# Antibody variants against an actinomycete cysteine methyltransferase

The target was a cysteine methyltransferase from Actinomycetes, possibly a single domain of the protein. The site combined a glutamate-rich helix with a less polar patch, where a neighbouring helix ran into a loop.

Target sequence: MVTGPDLSAEDARERYVESVLTVVEQVPPGRVTSYGAIAGVVGSGPRRVGNVLARHGAPVPWWRVVRADGSLPPSHEENARPHYLDEGTPLRSTGAVDMPAAFWDPETRE

Starting antibody Fv: VH: EVQLVQSGAEVKKPGESLKISCKGSGYSFLLYPIGWVRQMPGKGLEWMGDISPVNSRTYYSEKFKVQVTISADKSISTAYLQWSSLKASDTAMYYCARIARSKANAANYWGQGTLVTVSS VL: DIVMTQTPLSLSVTPGQPASISCRSSQSLLFAFGKNFLHWYLQKPGQSPQLLIYEASNRFEGVPDRFSGSGSGTDFTLKISRVEAEDVGVYYCMQSLQRPYTFGQGTKVEIK

Computed backbone of the complex, before any changes:
């Protein structure tokens, strides 16, 4: 179905990026979700979600999106740590996010 | 052609309410956040806040958080900026702008502006 | 808040000569893939702002190639290779790395 007056490649790209980033913006402070959980909500794979966050995620709480094991890509780990401390995000002794304690499900919003 | 058309200039008294509008056309309104920018007479640009029309999620710069309300009606592709009680210090030009998240949140199209004058 | 500082604040240019405007941010605007969250706008007299350059160096559609942007991190430059009468107005840099988004003070460009 056409959602507007144009079907441009620009609008198609914006649709996907908007869908990912709006989910990220809903994750509460002190909580995290996973690339896979976002992918499930938006109907894509977790790698594509990760690419959006890497390219366009600067103005959203990108540190609240982690791998299923609670780790971040190495390029983000140092910059994420102050946010976790500030928000009280549960961490394991390894520095990875304590997923059982911190996980927020974007589908159920819990 | 992408267009953002704003409502006309307003002359108001302190204490009155006001709601100004920004209607988007020529693109898929739900796909792009709309930002509001204030320009006080003879001054620069200030980001007031923005809204994502798809879910009505808003952000307000702290300076404006209790001063205005930003909203949208996606059924008519229109964003709004609203005051419940205007002050003389609200006299300014107000612009809406379309944000492209894929262009690092650049404001790539702007409305023509709405001049709001608040005086006794 | 990220503070954006433009220099000069005013610039008077002979037609056909180059102009250069500097923008400095209080913290790095560089994100992944070498992407800088820095944009340039022109506000011509009596008009709304218009996007010139996005992500530090990309010209927006319809912008003449005499406009170019460069820089990374905290230091950015907008150059006009040959200033024309239609280029008169106030130029603003803006960061969109983190909220609140902030603008520089503006650089007024005039023809002398």

All structures were computed, and every verdict on binding came from a prediction about the interface rather than a measurement. Heavy- and light-chain residues carry the prefixes H: and L:, while target residues have none. Numbering is sequential along each chain. Each mutant was built on the best design so far and compared with it, and only mutants with a positive predicted effect were carried forward.

## CDR-H1 and CDR-L1

Mutant 1 combined H:p.Tyr27Leu, H:p.Leu31His and L:p.Phe33Gln, and the predicted effect was neutral. H:Leu27 stayed peripheral, H:His31 lay against Leu7 instead of Asp11 while keeping Arg15, and L:Gln33 kept Ala54 but lost Arg55. New contacts with Glu18 may have offset lost bonds to Asp11 and Glu10.

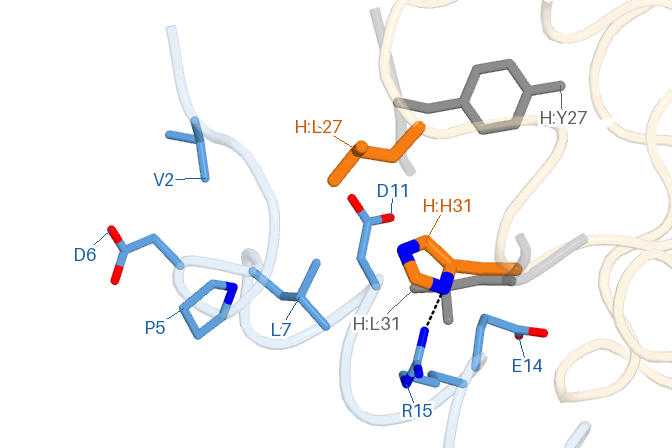
H:p.Leu31His and H:p.Tyr27Leu near Leu7, Asp11 and Arg15, with old side chains gray, new ones orange and target residues blue. Each close-up shows one of several predicted models, with close polar atoms joined by dashes; only those that persist from model to model count as bonds in the text.

Mutant 2 carried H:p.Leu31Glu and L:p.Phe31Gln. The predicted effect was positive, making it the best design so far. The antibody shifted: where H:Leu31 had touched Asp11 and Arg15, H:Glu31 rested on Ser19 and hydrogen-bonded to Thr22 through its backbone. L:Gln31 kept only Ala58 from the ring's former patch of Ala54, Gly57, Ala58 and Trp62. H:Tyr32 gained Glu18 and H:Val54 gained Thr22 and Gln26, so the benefit may have come from the new placement along the helix.

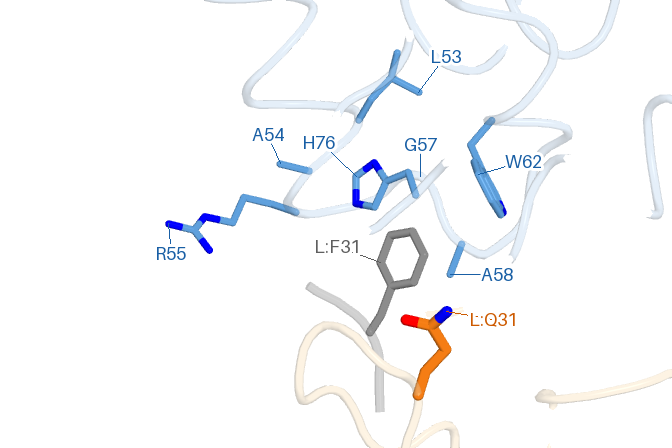
L:p.Phe31Gln beside Ala54, Gly57, Ala58 and Trp62.

## The heavy-chain loops along the acidic helix

For mutant 3, H:p.Asn55His with H:p.Lys103Arg, the predicted effect was negative. H:His55 leaned on Glu25 and Gln26, where asparagine had only grazed Glu25, and H:Arg103 preserved the salt bridge to Glu14. H:Arg57, however, lost its salt bridge to Glu25, perhaps disturbed by the nearby ring.

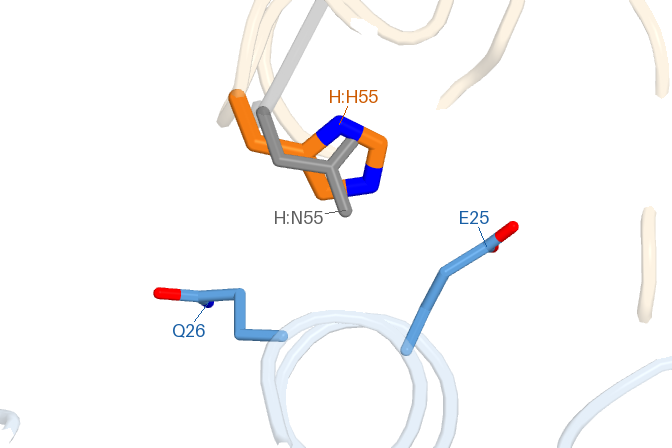
H:p.Asn55His with Glu25 and Gln26.

H:p.Leu30Ile and H:p.Ser102Asn gave mutant 4 a strongly negative predicted effect. H:Ile30, like leucine, hardly reached Thr22. H:Ser102 had hydrogen-bonded to Glu18 through its hydroxyl and to Glu18 and His56 through its backbone; of these bonds, asparagine kept only the backbone one to Glu18. These losses, with that of the H:Arg57 salt bridge, probably contributed.

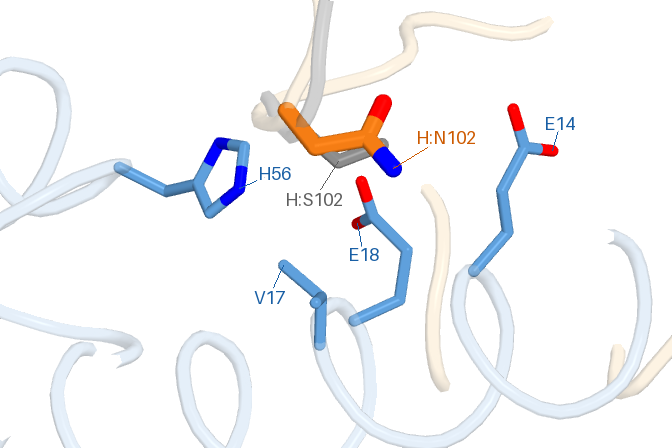
H:p.Ser102Asn among Glu14, Val17, Glu18 and His56.

Mutant 5 joined H:p.Glu31Asn, H:p.Tyr32Thr and H:p.Ser102Gly, with essentially no predicted effect. The antibody moved, and H:Asn31 bonded to Glu14 and the Arg15 backbone instead of Thr22. H:Thr32 and H:Gly102 made no lasting contact, but H:Pro33 and H:Ser52 picked up Glu18, which may have compensated.

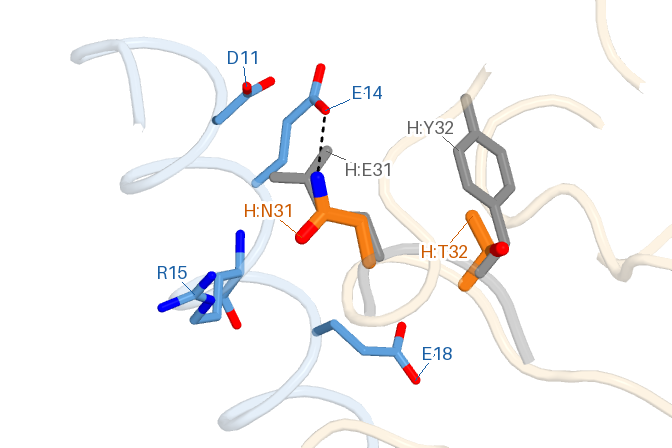
H:p.Glu31Asn and H:p.Tyr32Thr near Glu14, Arg15 and Glu18, with the old binder superimposed on the new pose.

Mutant 6 brought together H:p.Tyr32Arg, H:p.Asn55His and H:p.Ser102Tyr. Its predicted effect was strongly negative. H:Arg32 added a salt bridge to Glu18, H:His55 bonded to Gln26 and Arg109, and H:Tyr102 bonded to Glu14. These gains apparently did not repay the loss of serine's hydroxyl bond to Glu18, its backbone bond to His56 and the H:Arg57 salt bridge.

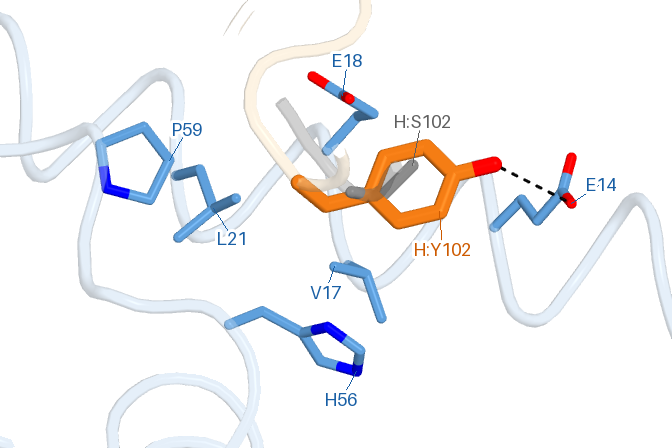
H:p.Ser102Tyr with Glu14, Val17, Glu18 and His56.

In mutant 7, H:p.Arg101Gln and L:p.Phe33Tyr had a large negative predicted effect. H:Arg101 had formed salt bridges with Glu18 and Glu25 while lying against Leu21 and Pro59, and L:Phe33 had touched Ala58 and His76. The mutant could not be placed reliably, so its contacts were unknown and neither change could be singled out.

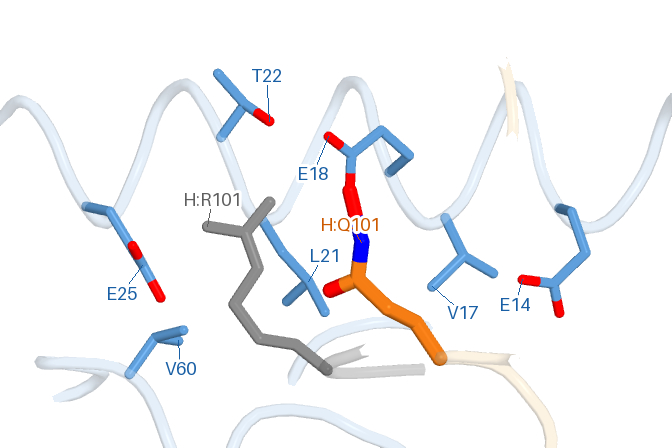
H:p.Arg101Gln with Glu18, Leu21, Thr22 and Glu25.

Mutant 8 contained H:p.Leu30Ser, H:p.Val54Ser and H:p.Arg101His, and the predicted effect was negative. H:Ser30 remained marginal, while H:Ser54 gave up most of valine's packing against Thr22 and Gln26. H:His101 still reached Leu21 and hydrogen-bonded to Glu25, but formed no salt bridges. Neighbouring H:Ser102 also lost contacts, suggesting a looser fit along the helix.

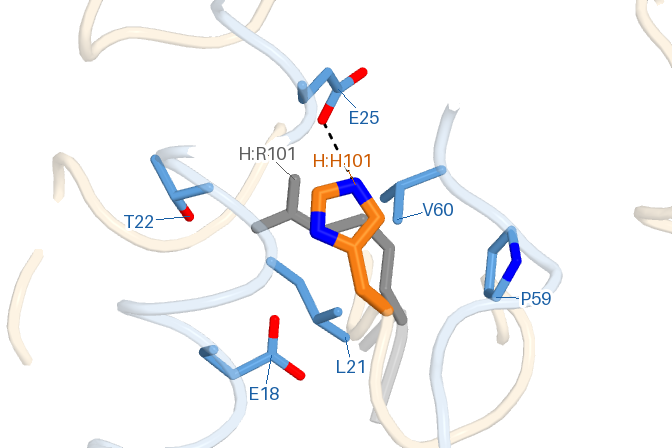
H:p.Arg101His near Glu18, Leu21, Glu25 and Val60.

Pairing H:p.Ser102Leu with H:p.Asn105Thr in mutant 9 produced a negative predicted effect. H:Thr105 touched Pro59 as asparagine had. H:Leu102 added packing against Glu14, but its hydrocarbon side chain could not hydrogen-bond to Glu18. The H:Arg57 salt bridge was lost, and L:Glu61 came near Glu14, a possible source of repulsion.

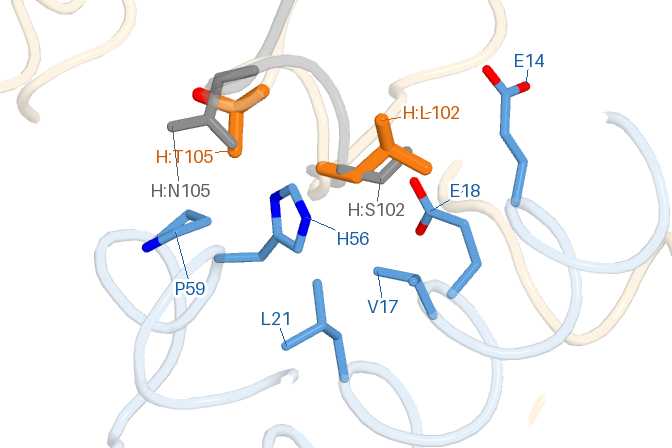
H:p.Ser102Leu and H:p.Asn105Thr with Glu14, Val17, Glu18 and Pro59.

With H:p.Leu30Thr and H:p.Lys103Pro, mutant 10 showed a strongly negative predicted effect. H:Thr30 stayed at the fringe, whereas proline removed lysine's salt bridge to Glu14. H:Ser102 turned from Val17 and its side-chain bond with Glu18 toward His56, as might happen if proline's rigid backbone reshaped the loop.

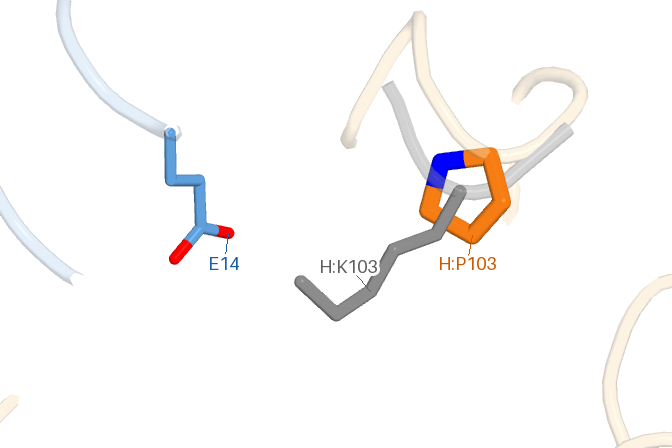
H:p.Lys103Pro beside Glu14.

Mutant 11 altered consecutive residues through H:p.Arg101Gly, H:p.Ser102Asn and H:p.Lys103Leu. The predicted effect was strongly negative, and no dependable pose emerged. The replaced side chains had bonded to Glu14, Glu18 and Glu25, so the loop had plausibly lost its hold on the helix.

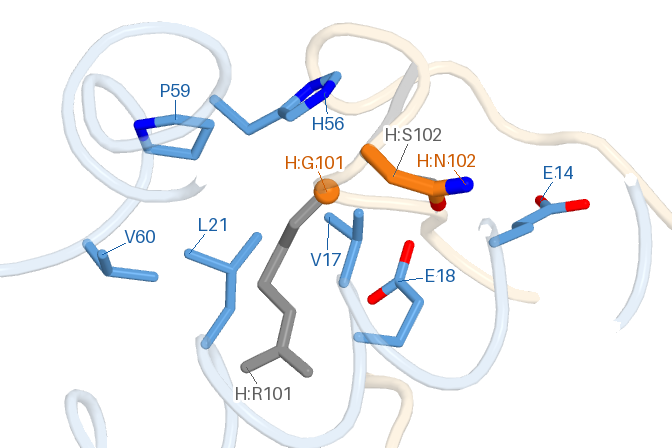
H:p.Arg101Gly and H:p.Ser102Asn near Glu14, Glu18 and Leu21, with the mutant superimposed on the earlier design's pose.

Mutant 12 combined H:p.Tyr32His, H:p.Arg101Leu and H:p.Ser102His; the predicted effect was positive, and it became the best design so far. H:His32 added a hydrogen bond to Glu18. H:Leu101 surrendered arginine's salt bridges but kept the backbone bond to Glu18 and packed against Glu18, Leu21 and Glu25. H:His102, like serine, bonded to Glu18 through both side chain and backbone. Aliphatic packing could apparently stand in for charge in this setting, although no single change was isolated.

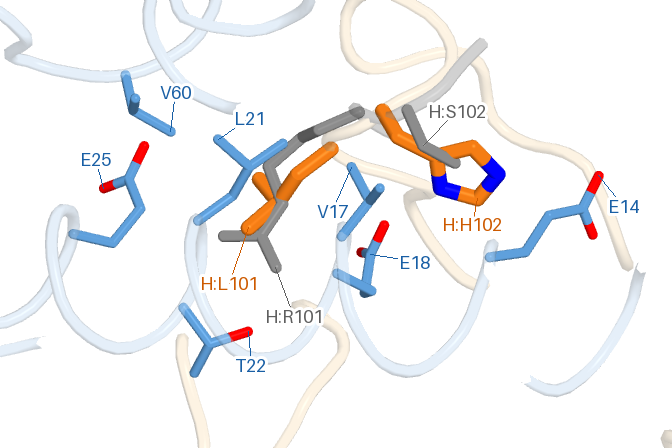
H:p.Arg101Leu and H:p.Ser102His along Glu14, Val17, Glu18, Leu21 and Glu25.

## The helix and the adjoining loop patch

In mutant 13, H:p.His102Tyr accompanied L:p.Phe33Tyr, and the predicted effect was strongly negative. H:Tyr102 directed its side-chain bond to Glu14 instead of Glu18, and H:Leu101 lost Glu25. L:Tyr33 lay against Ala54 and Arg55, away from the Gly57, Ala58 and Trp62 patch that phenylalanine had covered. That largely nonpolar surface may have suited an added hydroxyl poorly.

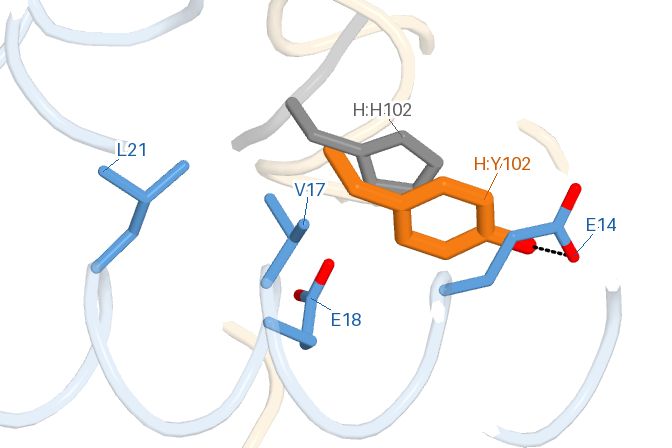
H:p.His102Tyr with Glu14, Val17, Glu18 and Leu21.

H:p.Val54Ala and L:p.Gln31Tyr made up mutant 14, whose predicted effect was strongly negative. H:Ala54 kept Gln26 and added a backbone bond to Arg109. L:Tyr31 spread from Ala58 onto Gly57 while L:Phe33 lost both, suggesting that the rings competed for one surface. H:Glu31 also lost Ser19.

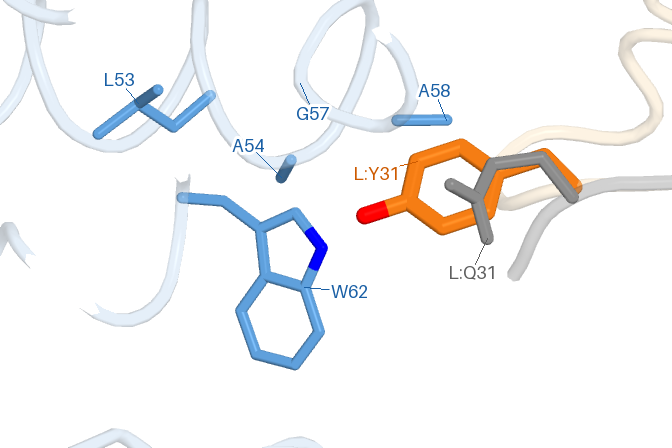
L:p.Gln31Tyr near Gly57, Ala58 and Trp62, with the old binder superimposed on the new pose.

Mutant 15 carried H:p.Glu31Leu and H:p.His102Ser. A positive predicted effect made it the best design so far. H:Leu31 kept the backbone bond to Thr22 and extended its packing from Ser19 to Glu18 and Thr22. H:Ser102 lost histidine's packing but preserved its bonds to Glu18. Wider packing by H:Leu31 and less negative charge beside an acidic helix may have outweighed the losses, which included the H:His32 bond to Glu18.

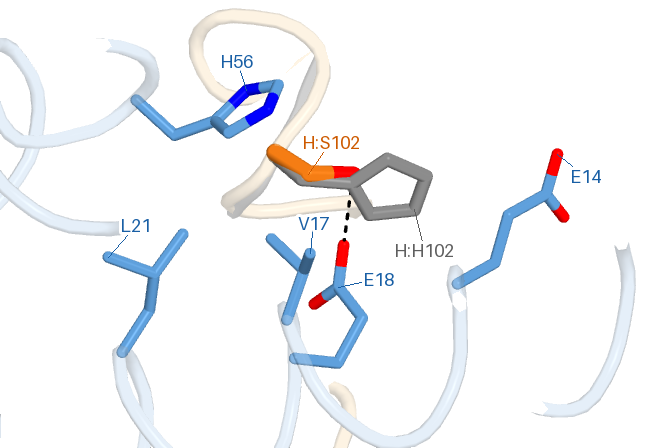
H:p.His102Ser among Glu14, Val17, Glu18 and His56.

For mutant 16, H:p.Leu101Pro plus L:p.Phe33Val, the predicted effect was strongly negative, and the complex could not be modelled with confidence. H:Leu101 had bonded to Glu18 through its backbone, and proline has no amide hydrogen to donate. Valine was probably also too short to cover Gly57, Ala58, Trp62 and His76 as L:Phe33 had.

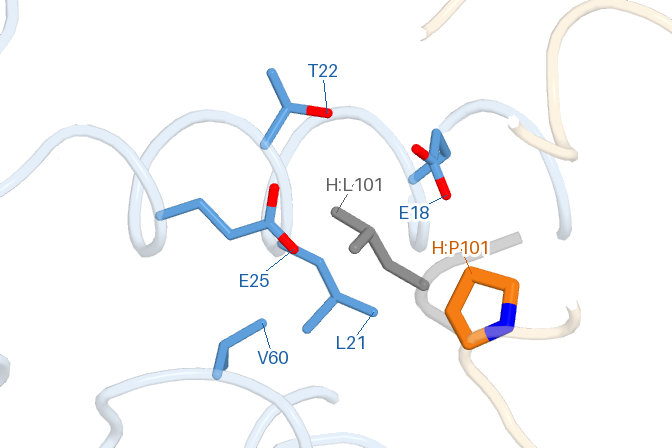
H:p.Leu101Pro with Glu18, Leu21 and Glu25.

Mutant 17 paired H:p.Ala100Arg with L:p.Phe37Met and had a neutral predicted effect. Where alanine had scarcely reached Glu18, H:Arg100 formed salt bridges to Glu14 and Glu18. L:Met37 kept Pro59 but lost Ala58. The changes may have cancelled, or the new salt bridges may have added little.

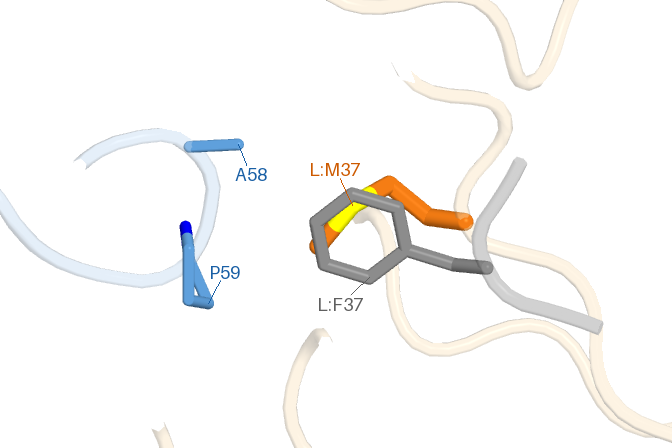
L:p.Phe37Met beside Ala58 and Pro59.

## The whole interface

Mutant 15 was the best design overall, with a confidently modelled interface and far better predicted binding than the start. Its net changes were H:p.Tyr32His, H:p.Arg101Leu and L:p.Phe31Gln.

Final sequence: VH: EVQLVQSGAEVKKPGESLKISCKGSGYSFLLHPIGWVRQMPGKGLEWMGDISPVNSRTYYSEKFKVQVTISADKSISTAYLQWSSLKASDTAMYYCARIALSKANAANYWGQGTLVTVSS VL: DIVMTQTPLSLSVTPGQPASISCRSSQSLLQAFGKNFLHWYLQKPGQSPQLLIYEASNRFEGVPDRFSGSGSGTDFTLKISRVEAEDVGVYYCMQSLQRPYTFGQGTKVEIK

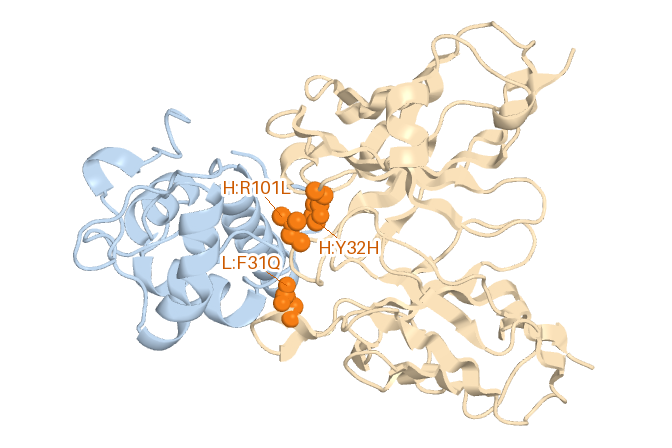
The final complex, with the target pale blue, the binder pale orange and side chains that differ from the start as orange spheres.

The predictions favored hydrogen bonds to Glu18 surrounded by nonpolar packing. The bonds came from the backbones of H:Leu101 and H:Ser102 and from the serine side chain, a role that histidine could also fill. The packing came from aliphatic H:Leu31, H:Val54 and H:Leu101, which lined the helix from Glu18 to Gln26, and from the H:His32 ring. On the adjoining patch, the predictions favored nonpolar rings at L:Phe33 and L:Phe37, with L:Gln31 apparently leaving them room.

They disfavored mutants with asparagine, leucine or tyrosine at H:102; glycine, proline, glutamine or histidine at H:101; replacements for H:Lys103 or H:Val54; histidine at H:55; or tyrosine at L:31 or L:33. All of these came alongside other changes, so their individual costs remained uncertain. Despite the acidic surface, extra salt bridges brought no evident predicted gain, and keeping the Glu18 hydrogen bonds and the packing around them appeared to matter more.